# A nanobody against a Hyphomicrobiales N-acetyltransferase domain

The target is an N-acetyltransferase domain-containing protein from Hyphomicrobiales.

Target sequence: MTSFIALRQASRRDASELAILADIASRGFASWLWFAGVENGVSDTPLERGRLKMGEEEAVGSWRDAVIAEAYGEVAGVAIGHALGEGIGDIEATIPATAPMVALQKTVVGSWFIGSLGVYRHLRGIGIGRRLLDDQIERADSRPVSLITASDNEAALSLYGRNGFLEAARADAVPLFDNSKRHAWVLMTRSAA

Starting nanobody, numbered sequentially like the target: QVQLQESGGGLEQPGGSLRLSCATSGVIHIPDIQGWYRQAPGKQRELVATFTVGRPARYADFVEGRFTISRDNAKNTVYLQMNGLRPEDTAVYYCHAALALGLFALQYNYWGQGTQVTVSS

Modelled complex:
Amino acid sequence: MTSFIALRQASRRDASELAILADIASRGFASWLWFAGVENGVSDTPLERGRLKMGEEEAVGSWRDAVIAEAYGEVAGVAIGHALGEGIGDIEATIPATAPMVALQKTVVGSWFIGSLGVYRHLRGIGIGRRLLDDQIERADSRPVSLITASDNEAALSLYGRNGFLEAARADAVPLFDNSKRHAWVLMTRSAA
Amino acid sequence: QVQLQESGGGLEQPGGSLRLSCATSGVIHIPDIQGWYRQAPGKQRELVATFTVGRPARYADFVEGRFTISRDNAKNTVYLQMNGLRPEDTAVYYCHAALALGLFALQYNYWGQGTQVTVSS
């Protein structure tokens, strides 16, 4: 047990930190998706939209579903996880980049889905990611655990593989930018205990 | 496409009861979030009660135990039982549903057209 790491439930005041860490965990996919709010005049920046979304009382995957890791007296990381409800089955993705991920999620309804797991760069490599993952596995109770990560995210794949996750499926990712390298979204699952 | 239809509003005396209904169509499954909001003239829309998948029902503080949200899965209908009605409960009541993308707190939101509740002496 790493005694310098403390986990706590997020509060709504953590919404800005949650947005930053979710974007880190998604390697910029979250802010790319939130940019639609800027184009629609709802927010001034993608981060502002992320902050608003993470601070919503009733949204699935907002602050109520987030666990903060603190290390050395500062926020170090987050995990956001929740039971994946049946409503995903009624979604027809309207943003092409989300379609592969939605299709993968439709195969794991009823699992505990980890939507984000991120650690600030300067605080990686000291066990925070593992501690957050262990907590999410515990919160899953008797459910299988599921997540999606990029096929070229070697650190994430290694972490999950060492912790009992196996690849269940994959789908080609839609490139977000002209210079994006091609990769797949990898659905990883861990069986119920 | 998802459609919500409220019914059951009307005029009632203080201390009385009403039961609001919200029928949902255009979905195969239960939405991730279902609830009731209200809006009085000149005021902002505010939460009354909500279900979220994996969480207990939540109520606004002003409900003070007087209202109960429930669901009939066979009829795909959500109810709001309103007891102990007060004049300040006068508002248009809106049904809400959401389908969660599971991505970064993004979701599709749907609203009914509203049903008027009036509580007067």

All structures and binding outcomes here are computed predictions, and none was tested by experiment.

## CDR1 and CDR2 at the interface

The first mutant carried D32→Q in the binder's CDR1, and predicted binding was unchanged. The aspartate had only grazed target V60 and the stretch from G85 to I88, whereas the longer glutamine rested against target G87. Binder H29 gained a hydrogen bond to the backbone of target E86 but lost its packing against G89 and D90, so the changes may have cancelled. The starting design remained the current lead.

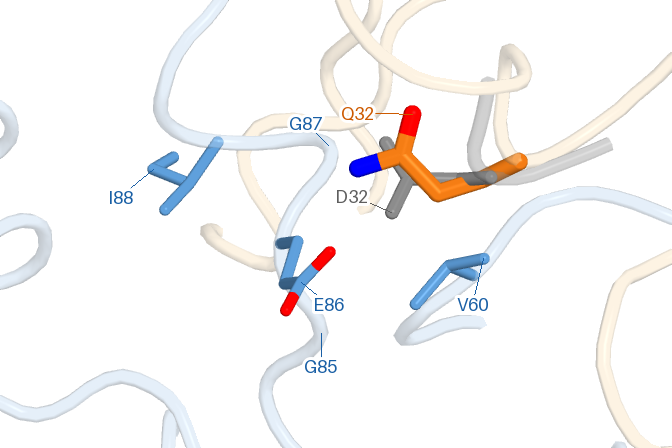
Binder D32→Q near target V60 and G85 to I88, with the old side chain in gray, the new one in orange and target residues in blue. Each close-up shows one of several predicted models, with close polar atoms joined by dashes; a bond that most other predictions lack is treated as absent in the text.

V53→A, in CDR2, also left predicted binding where it was. The valine had leaned on target G85, and the shorter alanine found no lasting partner. That small contact appeared dispensable here, and the edit was not kept.

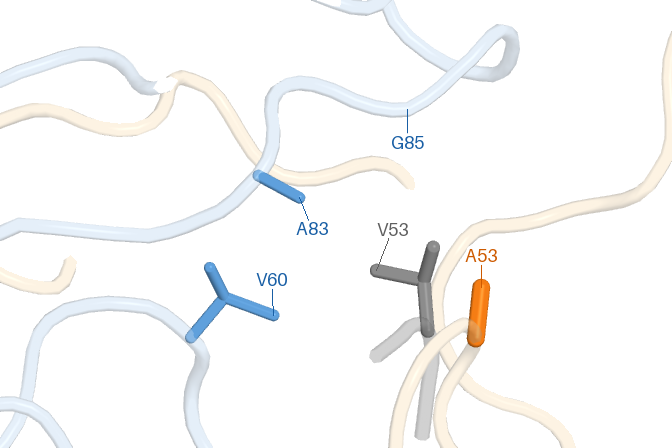
Binder V53→A beside target V60, A83 and G85.

With I28→K in CDR1, predicted binding improved. Both residues made the same backbone hydrogen bond to target D90, so the contacts did not explain the gain. A positive charge near that aspartate may have helped, although no salt bridge appeared. This mutant became the current lead.

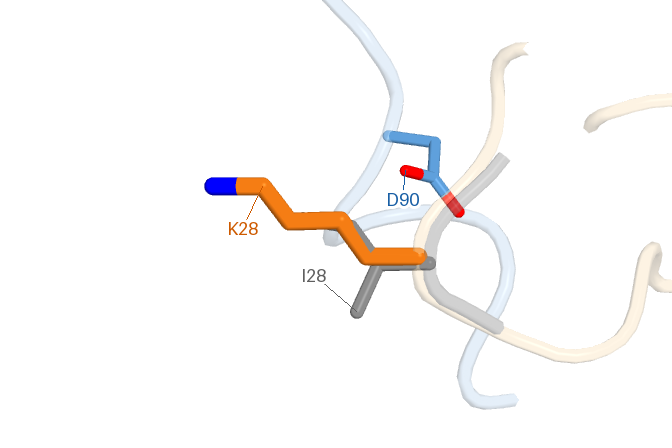
Binder I28→K beside target D90.

G54→N, in CDR2, made no difference to the modelled interaction. The glycine had brushed target A83, and the asparagine brushed R143 as well without engaging either. Binder L47 and L106 lost contact with target E58 and K53, respectively, at no evident cost. G54 was retained.

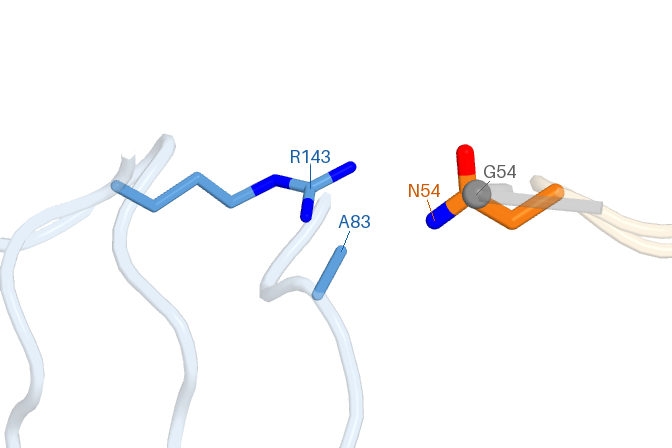
Binder G54→N near target A83 and R143.

## CDR3 and the target's helices

Predicted binding held steady with L103→I in CDR3. The leucine had lain against target T98 and M101, both in a helix. The isoleucine kept M101 and exchanged T98 for F113 on a strand, apparently trading one hydrophobic contact for a comparable one. The current lead stood.

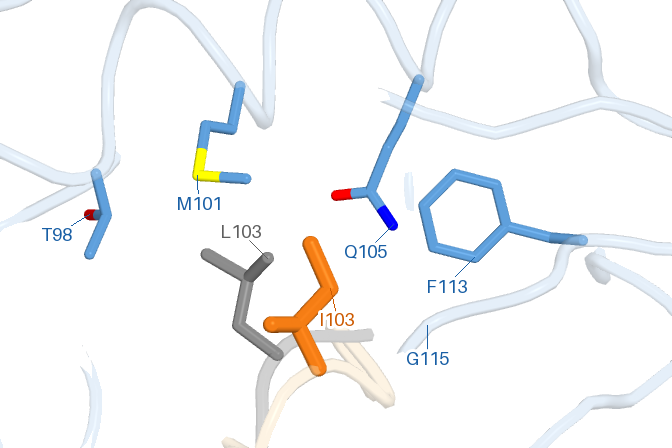
Binder L103→I among target T98, M101, Q105, F113 and G115.

A100→L made the modelled interaction much weaker. The alanine had sat against target V60. With leucine, the nanobody settled in a different position, and residue 100 instead formed a backbone hydrogen bond to target K53. CDR1 suffered too, as binder H29 lost its packing against target G89 and D90 and binder I33 left V60. The likely reason was that the space beside V60 could take a methyl group but not a leucine. The edit was discarded.

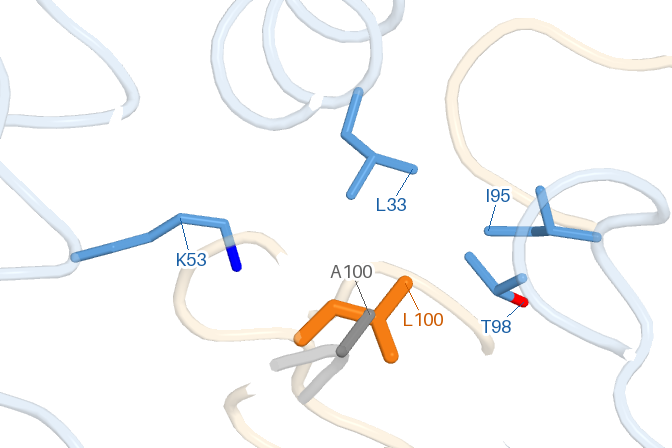
Binder A100→L with target L33, K53, I95 and T98, the old binder being superimposed on the new pose.

The mutant with L103→V matched the current lead in predicted binding. Like isoleucine, valine touched target M101 and F113 in place of the leucine's T98 and M101. Binder L101 and L106 each gave up some packing, yet the patch seemed to accept any of these branched hydrophobic residues. Leucine stayed.

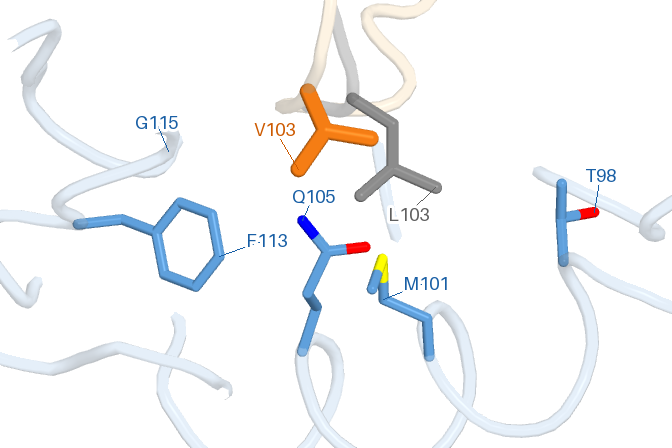
Binder L103→V among target T98, M101, Q105, F113 and G115.

L106→E made the modelled interaction stronger. The leucine had touched target L33, W34 and K53. The glutamate kept W34 and K53 and added a salt bridge to target R49. With an arginine and a lysine nearby, the site probably suited a negative charge, enough to outweigh the loss of target L33 by binder residues 104 and 106 and of the hydrogen bond from binder Y108 to target T94. The current lead was now I28→K/L106→E.

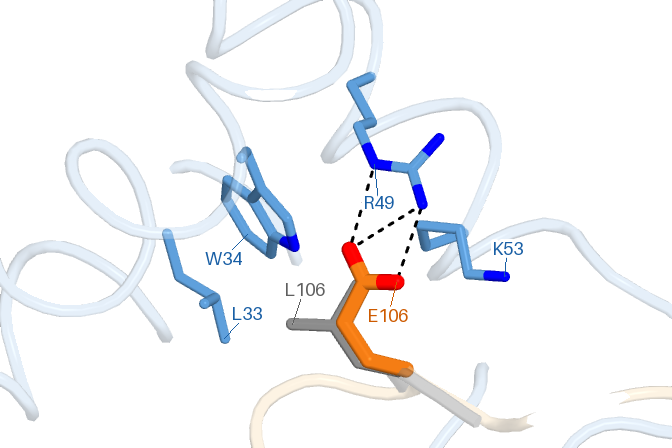
Binder L106→E with target L33, W34, R49 and K53.

Predicted binding was reduced by E106→W. The tryptophan spread across target L33, W34, R49, K53 and I95, a wider surface than the glutamate had covered, but it could not form the salt bridge to R49. Neighboring CDR3 contacts also rearranged. Together with the leucine comparison, this suggested that charge pairing mattered more here than hydrophobic area, and E106 was kept.

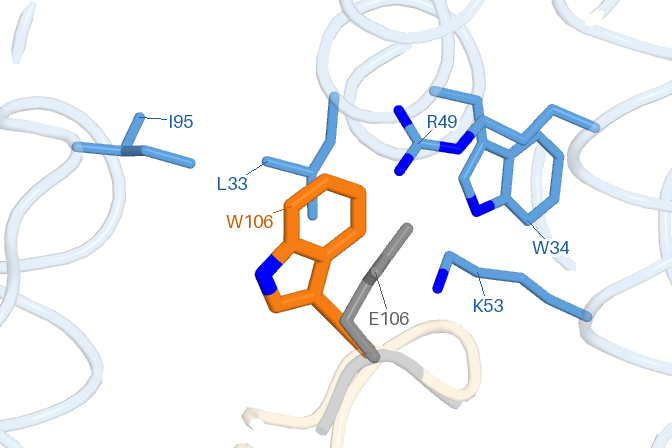
Binder E106→W with target L33, W34, R49, K53 and I95.

L101→G left predicted binding unchanged. The leucine had rested on target I91 and made a backbone hydrogen bond to target Q105, while the glycine only skimmed I88 and I91. Binder F104 also lost its hold on target W34. New hydrogen bonds, from binder R55 to the backbone of target A59 and from the backbone of binder A105 to target K53, may have compensated. The edit was not adopted.

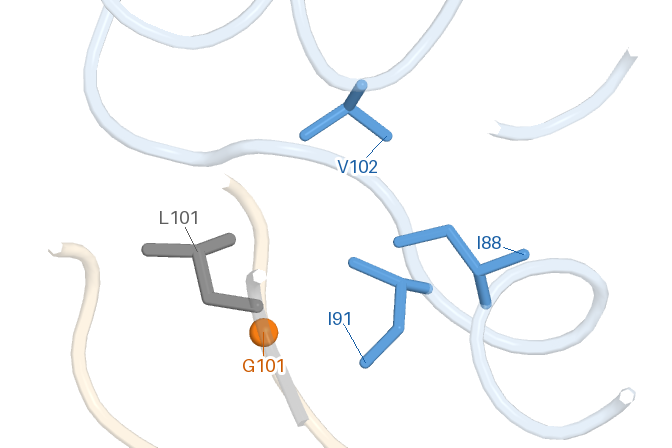
Binder L101→G near target I88, I91 and V102.

## Contacts near target E86 and W34

Back in CDR1, I30→P left the modelled interaction as strong as before. The isoleucine had been at the margin of target E86 and G87, and the proline made firmer contact with E86, while binder H29 lost its packing against target D90. The loop evidently tolerated a rigid residue here, but the current lead did not change.

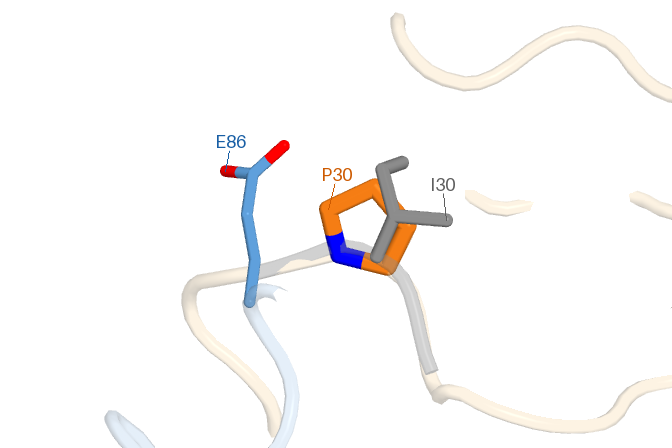
Binder I30→P beside target E86.

F104→Y, in CDR3, was likewise neutral for predicted binding. Both rings nestled against target S26, F29, A30 and W34, and both residues made a backbone hydrogen bond to W34. The added hydroxyl gained no partner, which suggested that the shared aromatic ring did the work on this largely hydrophobic patch. Phenylalanine was retained.

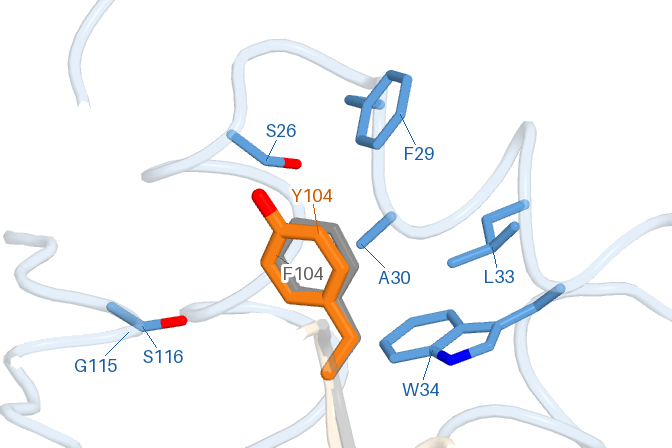
Binder F104→Y with target S26, F29, A30, L33, W34, G115 and S116.

## Around target G87 and the loop from E58 to D65

With D32→G, predicted binding fell sharply. In the current lead, unlike the starting design, binder D32 formed a hydrogen bond to the backbone of target G87. Glycine made no persistent contact, and binder H29, I33 and V53 came away from target G89, V60 and G85, respectively. New CDR2 interactions with target E58 did not make up for this. The aspartate may have been steadying the surrounding loops, and it was kept.

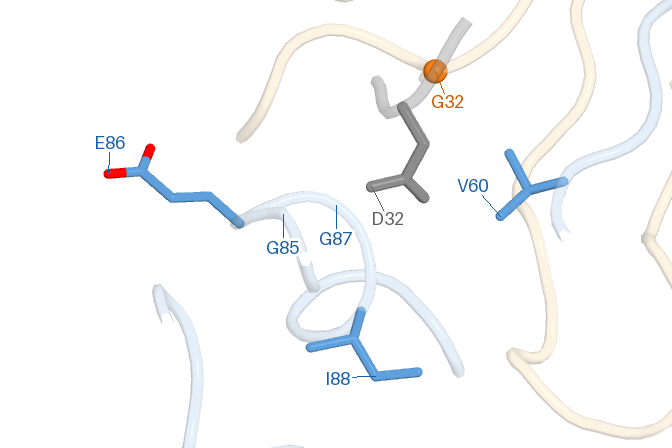
Binder D32→G near target V60 and G85 to I88.

The modelled interaction got weaker with V53→S. Serine lost the valine's contact with target G85, but alanine had done so without penalty, so that loss alone was an unlikely explanation. This time the hydrogen bond from binder D32 to target G87 also disappeared. A polar hydroxyl may have disturbed that neighborhood, although alanine and serine were tested on different leads. Valine stayed.

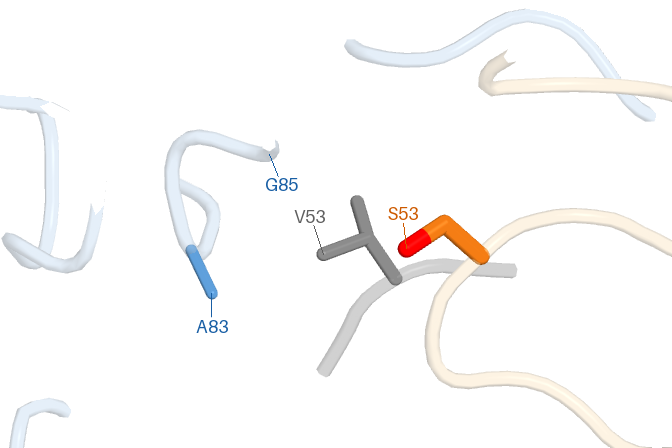
Binder V53→S beside target A83 and G85.

D32→L greatly reduced predicted binding. The leucine touched target V60 but had no polar side-chain group to bond with the backbone of G87. Binder H29 lost its packing against target G89 and D90, and binder I33 left target A59. Since glutamine had been tolerated in the starting design, whereas glycine and leucine were costly in the current lead, the position seemed to need polarity more than bulk. The mutant was set aside.

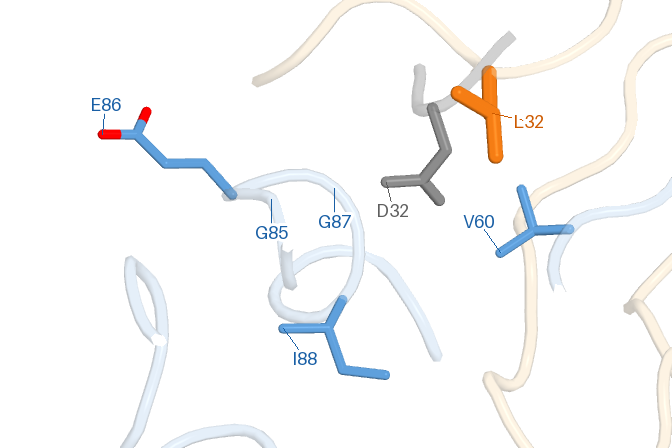
Binder D32→L near target V60 and G85 to I88.

R55→V, in CDR2, had no net effect on predicted binding. The arginine's salt bridge to target D65 vanished, and the valine made no stable contact. Hydrogen bonds appeared between the backbones of binder I30 and target G87, and from binder Q107 to the backbone of target E58. Either these compensated or the salt bridge had contributed little. The current lead kept R55.

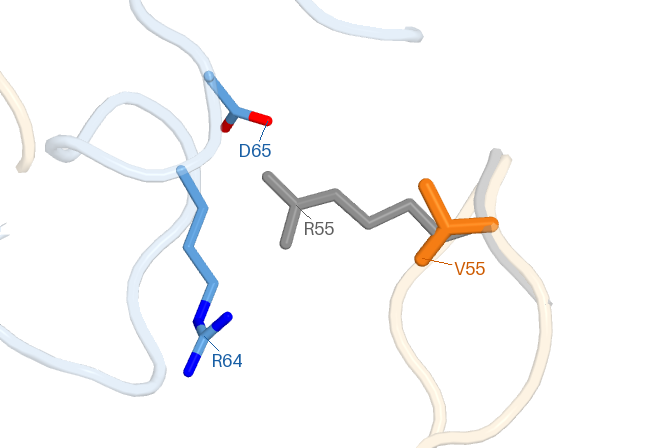
Binder R55→V near target R64 and D65.

L99→P, in CDR3, left the modelled interaction far weaker. The leucine had spanned target D90 and I91, and the proline reached only I91. Binder V27 also lost target D90, binder I33 lost A59, and binder L101 lost its hydrogen bond to Q105, despite some new contacts around target G85 to I88. Proline restricts the backbone and lacks an amide hydrogen, so it may have distorted CDR3 as well as shortening the side chain. The edit was rejected.

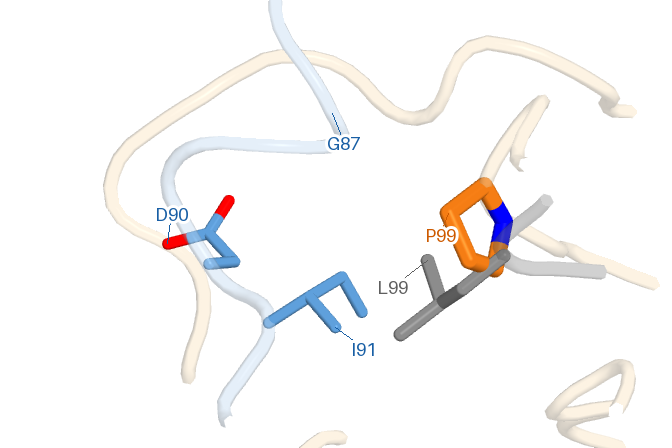
Binder L99→P with target G87, D90 and I91.

## The whole interface

The best design overall was I28→K/L106→E, with a confidently modelled interface and much better predicted binding than the starting nanobody.

Final sequence: QVQLQESGGGLEQPGGSLRLSCATSGVKHIPDIQGWYRQAPGKQRELVATFTVGRPARYADFVEGRFTISRDNAKNTVYLQMNGLRPEDTAVYYCHAALALGLFAEQYNYWGQGTQVTVSS

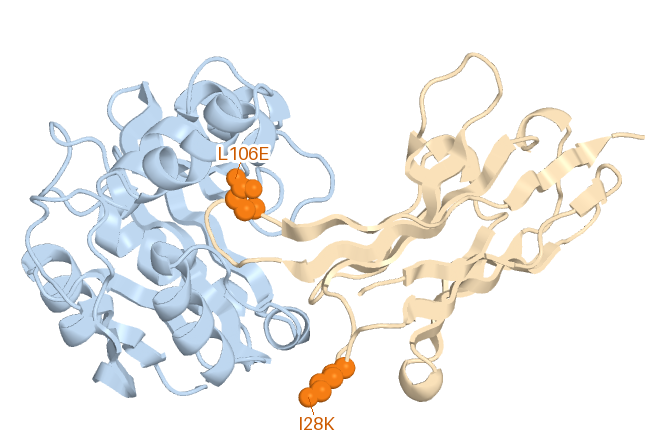
The final complex, with the target in pale blue, the binder in pale orange and the side chains that differ from the start as orange spheres.

Around target E86 to I91, the predictions favor a CDR1 with lysine at binder position 28, H29 lying against target E86, G89 and D90, and a polar residue at 32, such as the aspartate that bonds to the G87 backbone. In CDR3 they favor leucine at 99 against target D90 and I91, a small residue at 100 against V60, and glutamate at 106 to pair with R49. An aromatic ring at binder 104 suits the patch from target S26 to W34, and leucine, isoleucine or valine at 103 suits M101. Binder positions 30, 54, 55 and 101 each tolerated the one substitution tried.

The choices to avoid, according to the predictions, are glycine or leucine at binder position 32, proline at 99 and a side chain as large as leucine at 100, with smaller penalties for serine at 53 and for a hydrophobic residue in place of the glutamate at 106.